# Side-chain chemistry at an antibody interface with a uL6 domain protein

A small, strand-rich surface that mixes exposed phenylalanines with charged side chains poses a chemical problem: a binder must cover the nonpolar patches without leaving nearby polar groups stripped of water and unpaired. The target here was such a surface, on a large ribosomal subunit protein uL6 alpha-beta domain-containing protein from the 50 kb inversion clade. The binder was an antibody Fv.

Target sequence: MEAKYFRFLKIVGVGYKARAEAAGRLLLLKLGYSHEVELTVPPAVRVFCFKNNVVCCTGIDKQRVHQFAATVRNCKPPEVYKGKGIMYVDEVIKKKQGKKSK

Starting Fv: VH: QVQLVQSGAEVRKPGASVTVSCKTSGYSFDESVMVWVRQAPGQGLEWMGVIIARYGIPYFAQKFKGRVTLTRDTSTSTVFMELSSLRSDDTAIYYCARIRFIWLSPLASTMNLFWGQGTLVTVSS VL: DIVMTQSPLSLPVTPGEAASISCRSSQSIQDSSGFNYLDWYLQKPGQSPQLLIYLASNLDTGVPHRFSGSGSGTEFTLKISRVEAEDVGVYYCMQHRDDFTFGQGTKVEIK

Structure prediction before any mutation:
Amino acid sequence: MEAKYFRFLKIVGVGYKARAEAAGRLLLLKLGYSHEVELTVPPAVRVFCFKNNVVCCTGIDKQRVHQFAATVRNCKPPEVYKGKGIMYVDEVIKKKQGKKSK
Amino acid sequence: QVQLVQSGAEVRKPGASVTVSCKTSGYSFDESVMVWVRQAPGQGLEWMGVIIARYGIPYFAQKFKGRVTLTRDTSTSTVFMELSSLRSDDTAIYYCARIRFIWLSPLASTMNLFWGQGTLVTVSS
Amino acid sequence: DIVMTQSPLSLPVTPGEAASISCRSSQSIQDSSGFNYLDWYLQKPGQSPQLLIYLASNLDTGVPHRFSGSGSGTEFTLKISRVEAEDVGVYYCMQHRDDFTFGQGTKVEIK
Repeated sequence: MEAKYFRFLKIVGVGYKARAEAAGRLLLLKLGYSHEVELTVPPAVRVFCFKNNVVCCTGIDKQRVHQFAATVRNCKPPEVYKGKGIMYVDEVIKKKQGKKSK
Repeated sequence: QVQLVQSGAEVRKPGASVTVSCKTSGYSFDESVMVWVRQAPGQGLEWMGVIIARYGIPYFAQKFKGRVTLTRDTSTSTVFMELSSLRSDDTAIYYCARIRFIWLSPLASTMNLFWGQGTLVTVSS
Repeated sequence: DIVMTQSPLSLPVTPGEAASISCRSSQSIQDSSGFNYLDWYLQKPGQSPQLLIYLASNLDTGVPHRFSGSGSGTEFTLKISRVEAEDVGVYYCMQHRDDFTFGQGTKVEIK
């Protein structure tokens, strides 16, 4: 009954948004294109969206959850200058001009 | 068996800060999304914020932004809520809760809350 | 923020009597596919809240069929067909379409 597997993504960028529809069976992404990107969520996966552009992919099948999360990320992979795009919340993005705390 | 055990009651004066802890057991801490909710005397439930335990990433209700800090300690499976600049109307029972993502059928899923026991915080002069 | 408004705030009932609680949201909490992100919780005296109804009209497992939920968009109702002593407590609606917000609560008590 309760989902066991999770993958979290964050969406970084001005005007970028995510929302879930159909009780988590449809994911809609505003990514700066002329249209929203629409992703059908497979039967073994559900999505939940939180404020601050966090997307939770969850489900009962670990492989399917991770595969779908990768599909979401690939809709707009993070770019190297400002780090805009979709990334896993634990992902470290190498920026060409970025400075990081040591 | 899943449990959320909160720290004991607190008394504070206006202007002070308070921290309430919430220790999880019986469920993987790294797979927890934790919510903080309060209930003032004679009042309803008011959500304060959310923290993704694995990464320590918090989100705050607009009303509490700037006064609430949410953190976690993965080594003790514990989340912490700190409320600063306390006022008398911050007197309340503070609850931690874990979001459960419930799979009901191929077409129906939802999320709901599994609650800790609550922590009374009293702010008085 | 989506504001949830419940009425009545206090509901004294006689055992066996029907009870009805309404919940109104400041904006629609229905998605484009027709799902209403509205849950009902019961907080019994001295206890933490427990789920009764999810997605406006679905009973949680183990919840007696005397409970029912209805409504869509901005207006929702919880009904108890025959109130029993174990049904006393404070009932909350909660929306989770955008963040989490609760209604003020409706205290159901035996008169």

No binder was made or assayed; all structures and binding effects were computed. Binder residues carry the prefix H: (heavy chain) or L: (light chain) and are numbered sequentially along each chain, while target residues have no prefix. In each trial, a script introduced a mutation into the incumbent, the best design up to that point.

## The heavy-chain CDR3 and the light-chain loops

Trial 1 introduced H:P106E at a proline whose backbone hydrogen-bonded to R46. Predicted binding held, and the starting design remained the incumbent. Glutamate kept the backbone bond but formed no salt bridge with the arginine, so its charge probably added little.

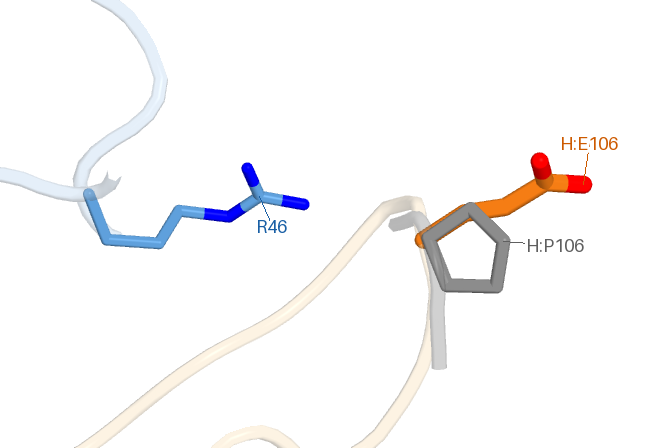
H:P106E beside R46, with the old side chain in gray, the new one in orange and target residues in blue. These views use one predicted model apiece and draw its polar contacts as dashes; the discussion ignores those that don't recur across predictions.

In trial 2, L:S33T altered a serine that lay against A22. Modelled binding stayed level, and the mutation was not kept. Threonine met the same alanine, suggesting that its extra methyl group was merely accommodated. Elsewhere, H:W103 gained packing against M1.

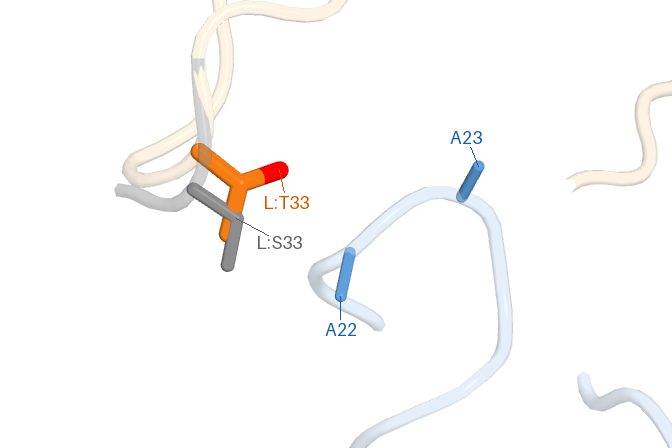
L:S33T with target residues A22 and A23.

Trial 3, H:M111Y, replaced a methionine resting on F48. The variant was predicted to bind about as strongly as the incumbent and was set aside. Tyrosine reached both F48 and F50, and H:Y55 gained a hydrogen bond to R7. The contacts did not explain why these additions brought no benefit.

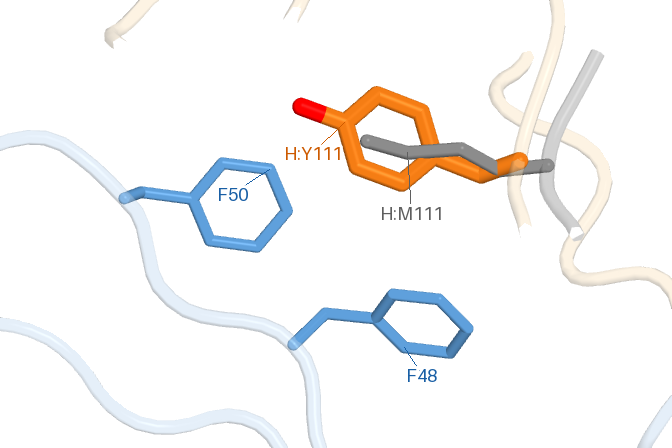
H:M111Y with target residues F48 and F50.

Trial 4 returned to the proline bonded to R46 with H:P106F. The computed verdict was essentially no change, and proline stayed. Phenylalanine preserved the hydrogen bond, as glutamate had, consistent with a position that contributed mainly through its backbone.

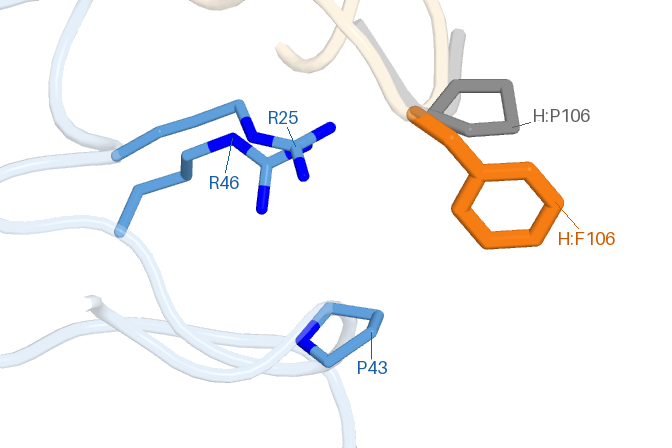
H:P106F among target residues R25, P43 and R46.

In trial 5, L:D99E lengthened an aspartate that contacted K51. Following this mutation, the modelled complex showed about the same binding, and the incumbent stood. Glutamate kept the contact and added a salt bridge to K51, while H:W103 lost contact with P43. The cost of desolvating and ordering flexible side chains may have offset the ion pair.

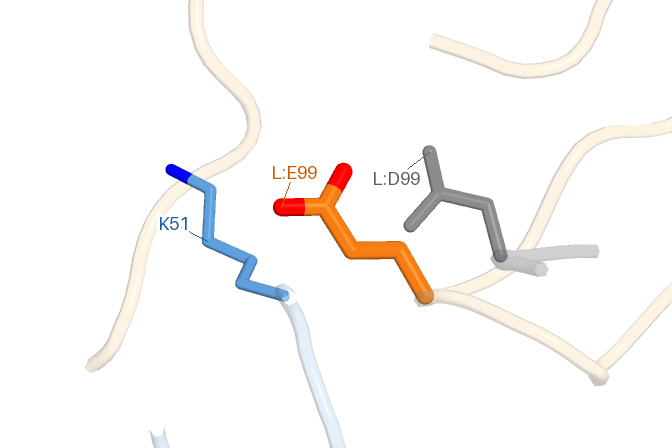
L:D99E beside target residue K51.

Trial 6, H:R98S, removed an arginine that formed a salt bridge with E2. According to the model, recognition of the target probably remained intact; with no gain, the arginine was retained. Serine made no persistent target contact, which implied that the bridge had been worth little on balance.

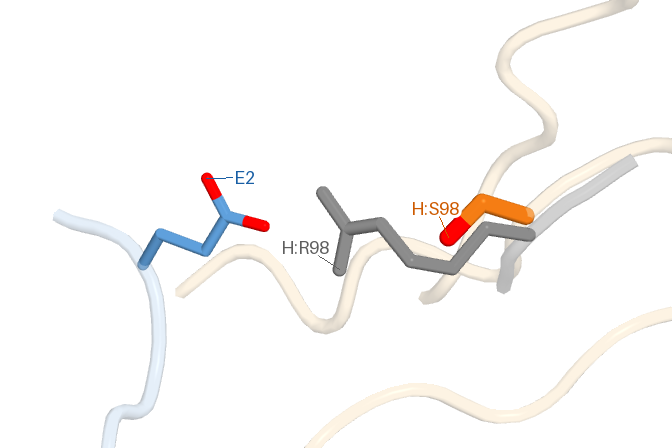
H:R98S with target residue E2.

Trial 7 applied H:S105D to a serine that only grazed R46. Binding held in the prediction, and the mutation was not adopted. Aspartate formed a salt bridge with R46, and H:S109 gained a main-chain hydrogen bond with A23. Competition from water may have left these polar interactions with little net value.

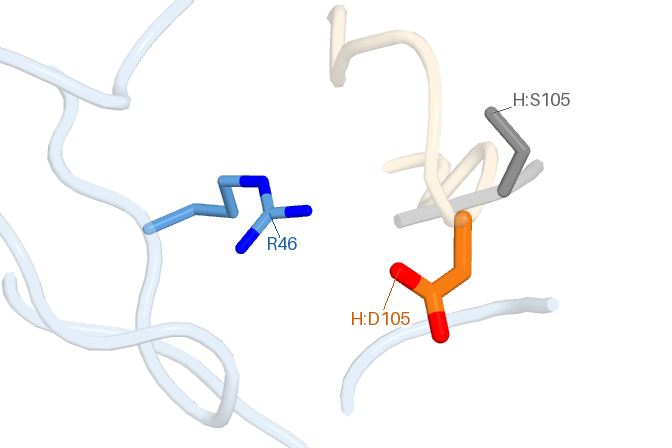
H:S105D beside target residue R46.

## The strand faces and their bordering loops

In trial 8, H:I57Y replaced a CDR-H2 isoleucine that leaned on V89. Predicted binding rose, and the variant became the incumbent. Tyrosine still contacted V89; elsewhere, H:Y55 gained a hydrogen bond to R7, H:W103 packed against M1, and H:Y59 lost V54. The R7 and M1 contacts had appeared earlier without benefit, so fuller coverage of the surface around V89 by the ring was a more plausible cause.

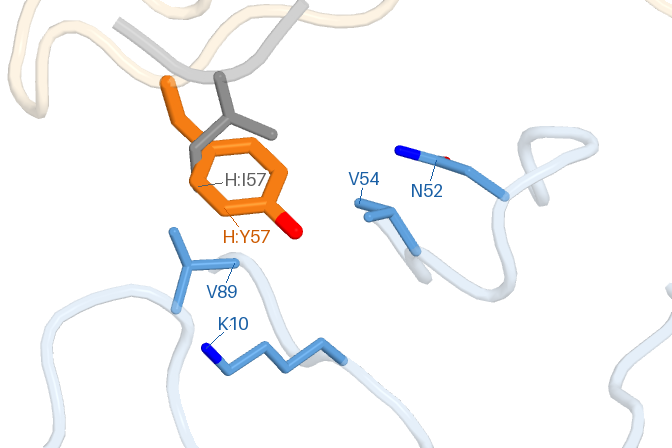
H:I57Y among target residues K10, N52, V54 and V89.

Trial 9, H:F101L, changed a phenylalanine that sat among F6, F48, F50 and C56 and shared a main-chain hydrogen bond with A3. The variant was predicted to bind less strongly than the incumbent and was rejected. Leucine kept the A3 bond and touched F6, F48 and T58, but lost F50 and C56, while H:Y59 picked up F50. A smaller, branched side chain probably filled this aromatic site less well than a flat ring.

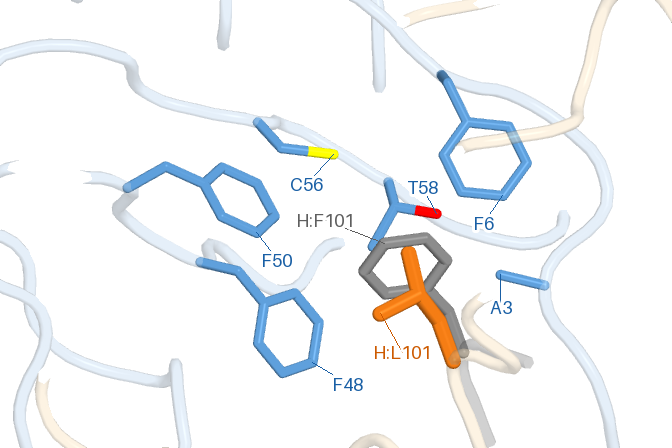
H:F101L with target residues A3, F6, F48, F50, C56 and T58.

In trial 10, L:D31Q neutralized an aspartate that lay against the like-charged E21 and hydrogen-bonded to the backbone of A22 and A23. The computed verdict was impairment, so aspartate stayed. Glutamine kept these contacts and added a bond to the backbone of A20, but L:R97 lost its own bond there. The longer side chain may have disturbed a polar network that mattered more than the relief of charge repulsion.

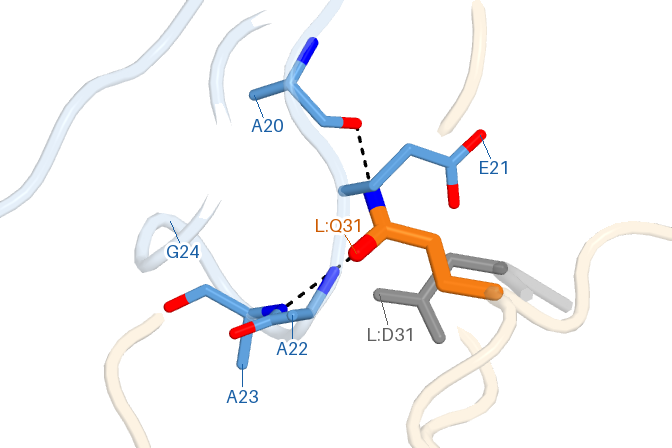
L:D31Q along the target segment from A20 to G24.

Trial 11, H:Y57A, truncated the recently adopted tyrosine lying against V89. The resulting complex showed weaker predicted binding, and tyrosine was retained. Alanine had no lasting contact with the target, and H:Y59 lost K51. The order of tyrosine above both isoleucine and alanine suggested that this position rewarded a large packing surface.

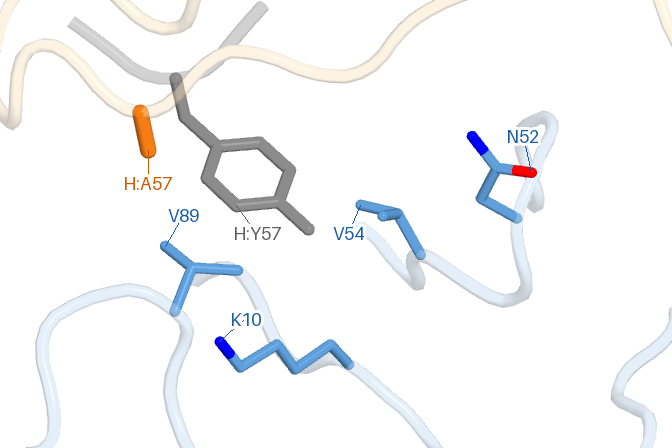
H:Y57A among target residues K10, N52, V54 and V89.

Trial 12 revisited the aspartate against K51 with L:D99S. In the model, the mutation probably impaired recognition, and it was discarded. Serine scarcely reached the lysine. Since glutamate had been tolerated, the position appeared to need a negative charge, sufficient reach, or both.

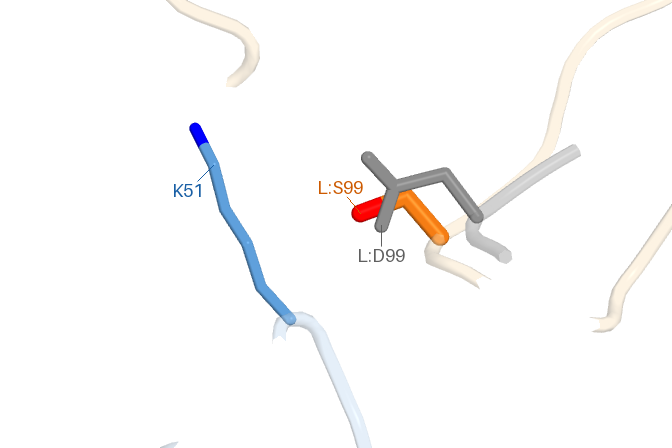
L:D99S beside target residue K51.

In trial 13, H:Y59A removed a ring that contacted K51 and N52. Predicted binding worsened, and the incumbent was unchanged. Alanine touched only N52. A tyrosine ring can shelter the aliphatic stem of a lysine, and the loss of such packing was a likely cause.

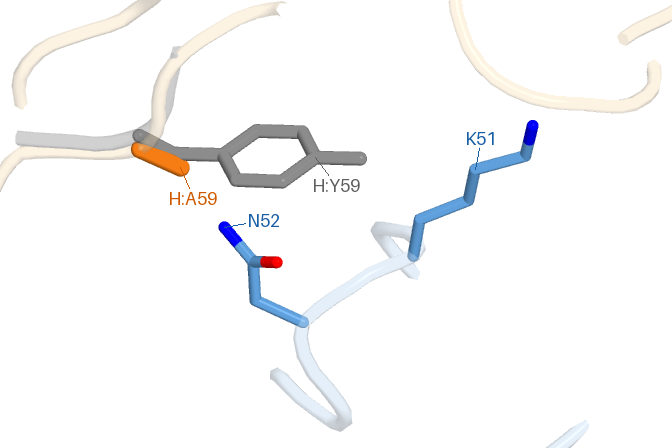
H:Y59A with target residues K51 and N52.

## The target's N-terminus and the surroundings of R46

Trial 14, H:W103F, replaced a tryptophan that contacted M1, P43, A44, V45, R46 and G59 and shared a main-chain hydrogen bond with M1. Computed binding rose, and this variant, which also carried H:I57Y, became the incumbent. Phenylalanine gave up packing against M1 and P43, gained A3, and preserved the other contacts, including the hydrogen bond. The smaller ring may have seated more comfortably, although the contacts alone did not establish why.

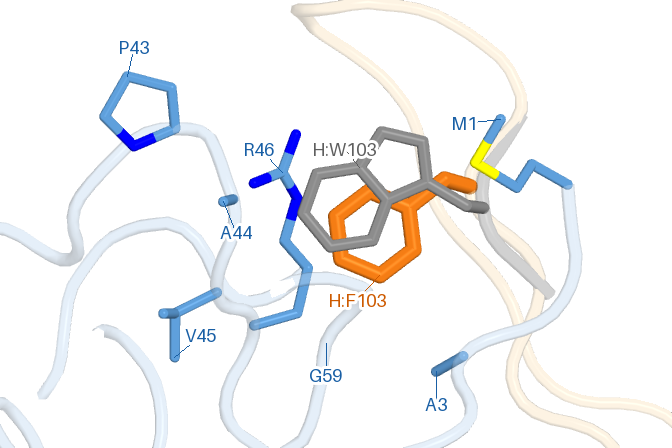
H:W103F among target residues M1, A3, P43, A44, V45, R46 and G59.

In trial 15, H:I102H changed an isoleucine that rested against E2. The variant was expected to bind about as strongly as the incumbent and was not carried forward. Histidine likewise contacted E2 without forming a salt bridge, suggesting that either side chain could supply this simple packing.

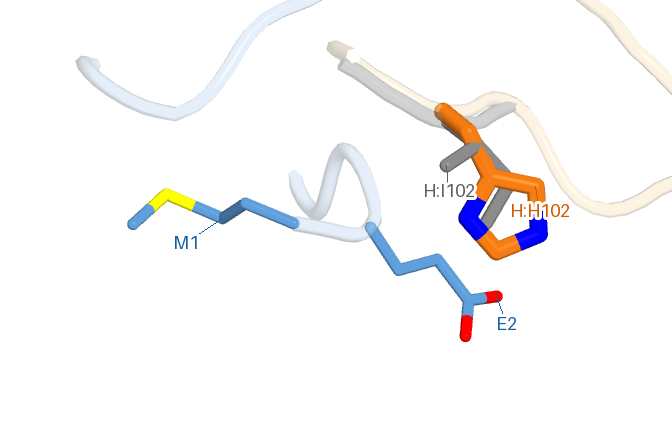
H:I102H beside target residues M1 and E2.

Trial 16 introduced H:A108P at an alanine with no stable target contact. The predicted verdict was no appreciable change, and alanine stayed. Proline brushed A23 and R25, and H:F103 gained I60, but the H:P106 bond to R46 and the L:D1 salt bridge to K51 were lost. These changes may have cancelled, or each may have mattered little.

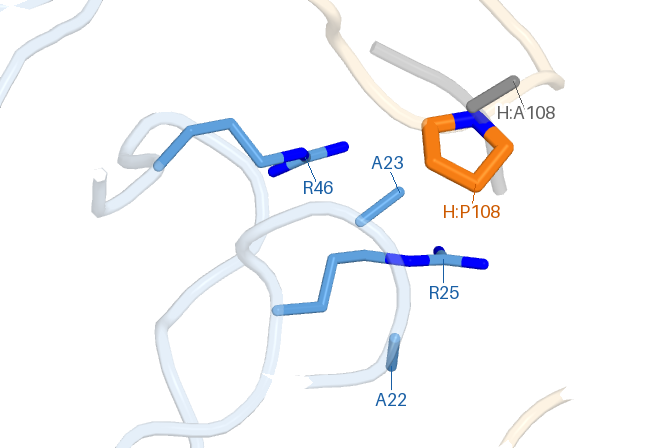
H:A108P with target residues A22, A23, R25 and R46.

Trial 17 repeated H:P106E in the current incumbent, where the proline backbone still bonded to R46. Following the mutation, modelled binding was essentially unchanged, and proline was retained. Glutamate again made only the backbone bond, supporting the inference that the side chain mattered little here.

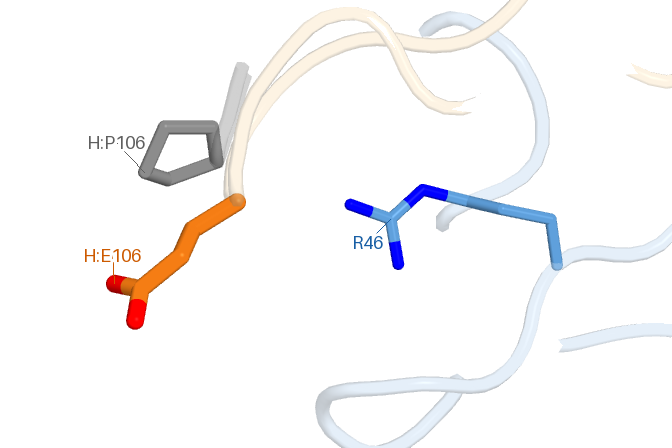
H:P106E beside target residue R46.

## What the target asked of a binder

The best design overall carried H:I57Y and H:W103F. It was predicted to bind far better than the starting Fv, with moderate confidence in the modelled interface.

Final Fv: VH: QVQLVQSGAEVRKPGASVTVSCKTSGYSFDESVMVWVRQAPGQGLEWMGVIIARYGYPYFAQKFKGRVTLTRDTSTSTVFMELSSLRSDDTAIYYCARIRFIFLSPLASTMNLFWGQGTLVTVSS VL: DIVMTQSPLSLPVTPGEAASISCRSSQSIQDSSGFNYLDWYLQKPGQSPQLLIYLASNLDTGVPHRFSGSGSGTEFTLKISRVEAEDVGVYYCMQHRDDFTFGQGTKVEIK

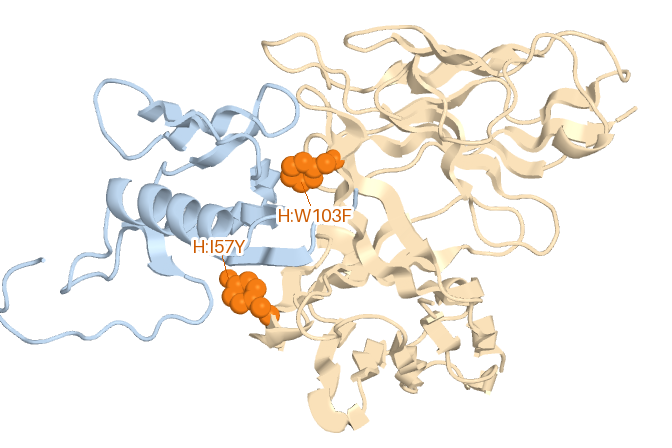
The whole final complex, with the target in pale blue, the binder in pale orange and the H:I57Y and H:W103F side chains as orange spheres.

The predictions favored aromatic side chains sized to their sites: phenylalanine at H:101 against F6, F48 and C56, phenylalanine over tryptophan at H:103 beside A44 to R46, and tyrosines at H:57 against V89 and at H:59 against K51 and N52. On the light chain, they favored a short aspartate at L:31 to engage the backbone of A22 and A23, despite the nearby E21, and either acidic residue at L:99 beside K51.

The changes to avoid, by the same predictions, were removing the rings at H:57, H:59 or H:101, placing glutamine at L:31, and shortening L:99 to serine. Added salt bridges brought no predicted gain, nor did the substitutions tried at H:98, H:102, H:105, H:106, H:108, H:111 and L:33. On this surface, the models appeared to favor well-fitted rings and an undisturbed polar network over the simple addition of contacts.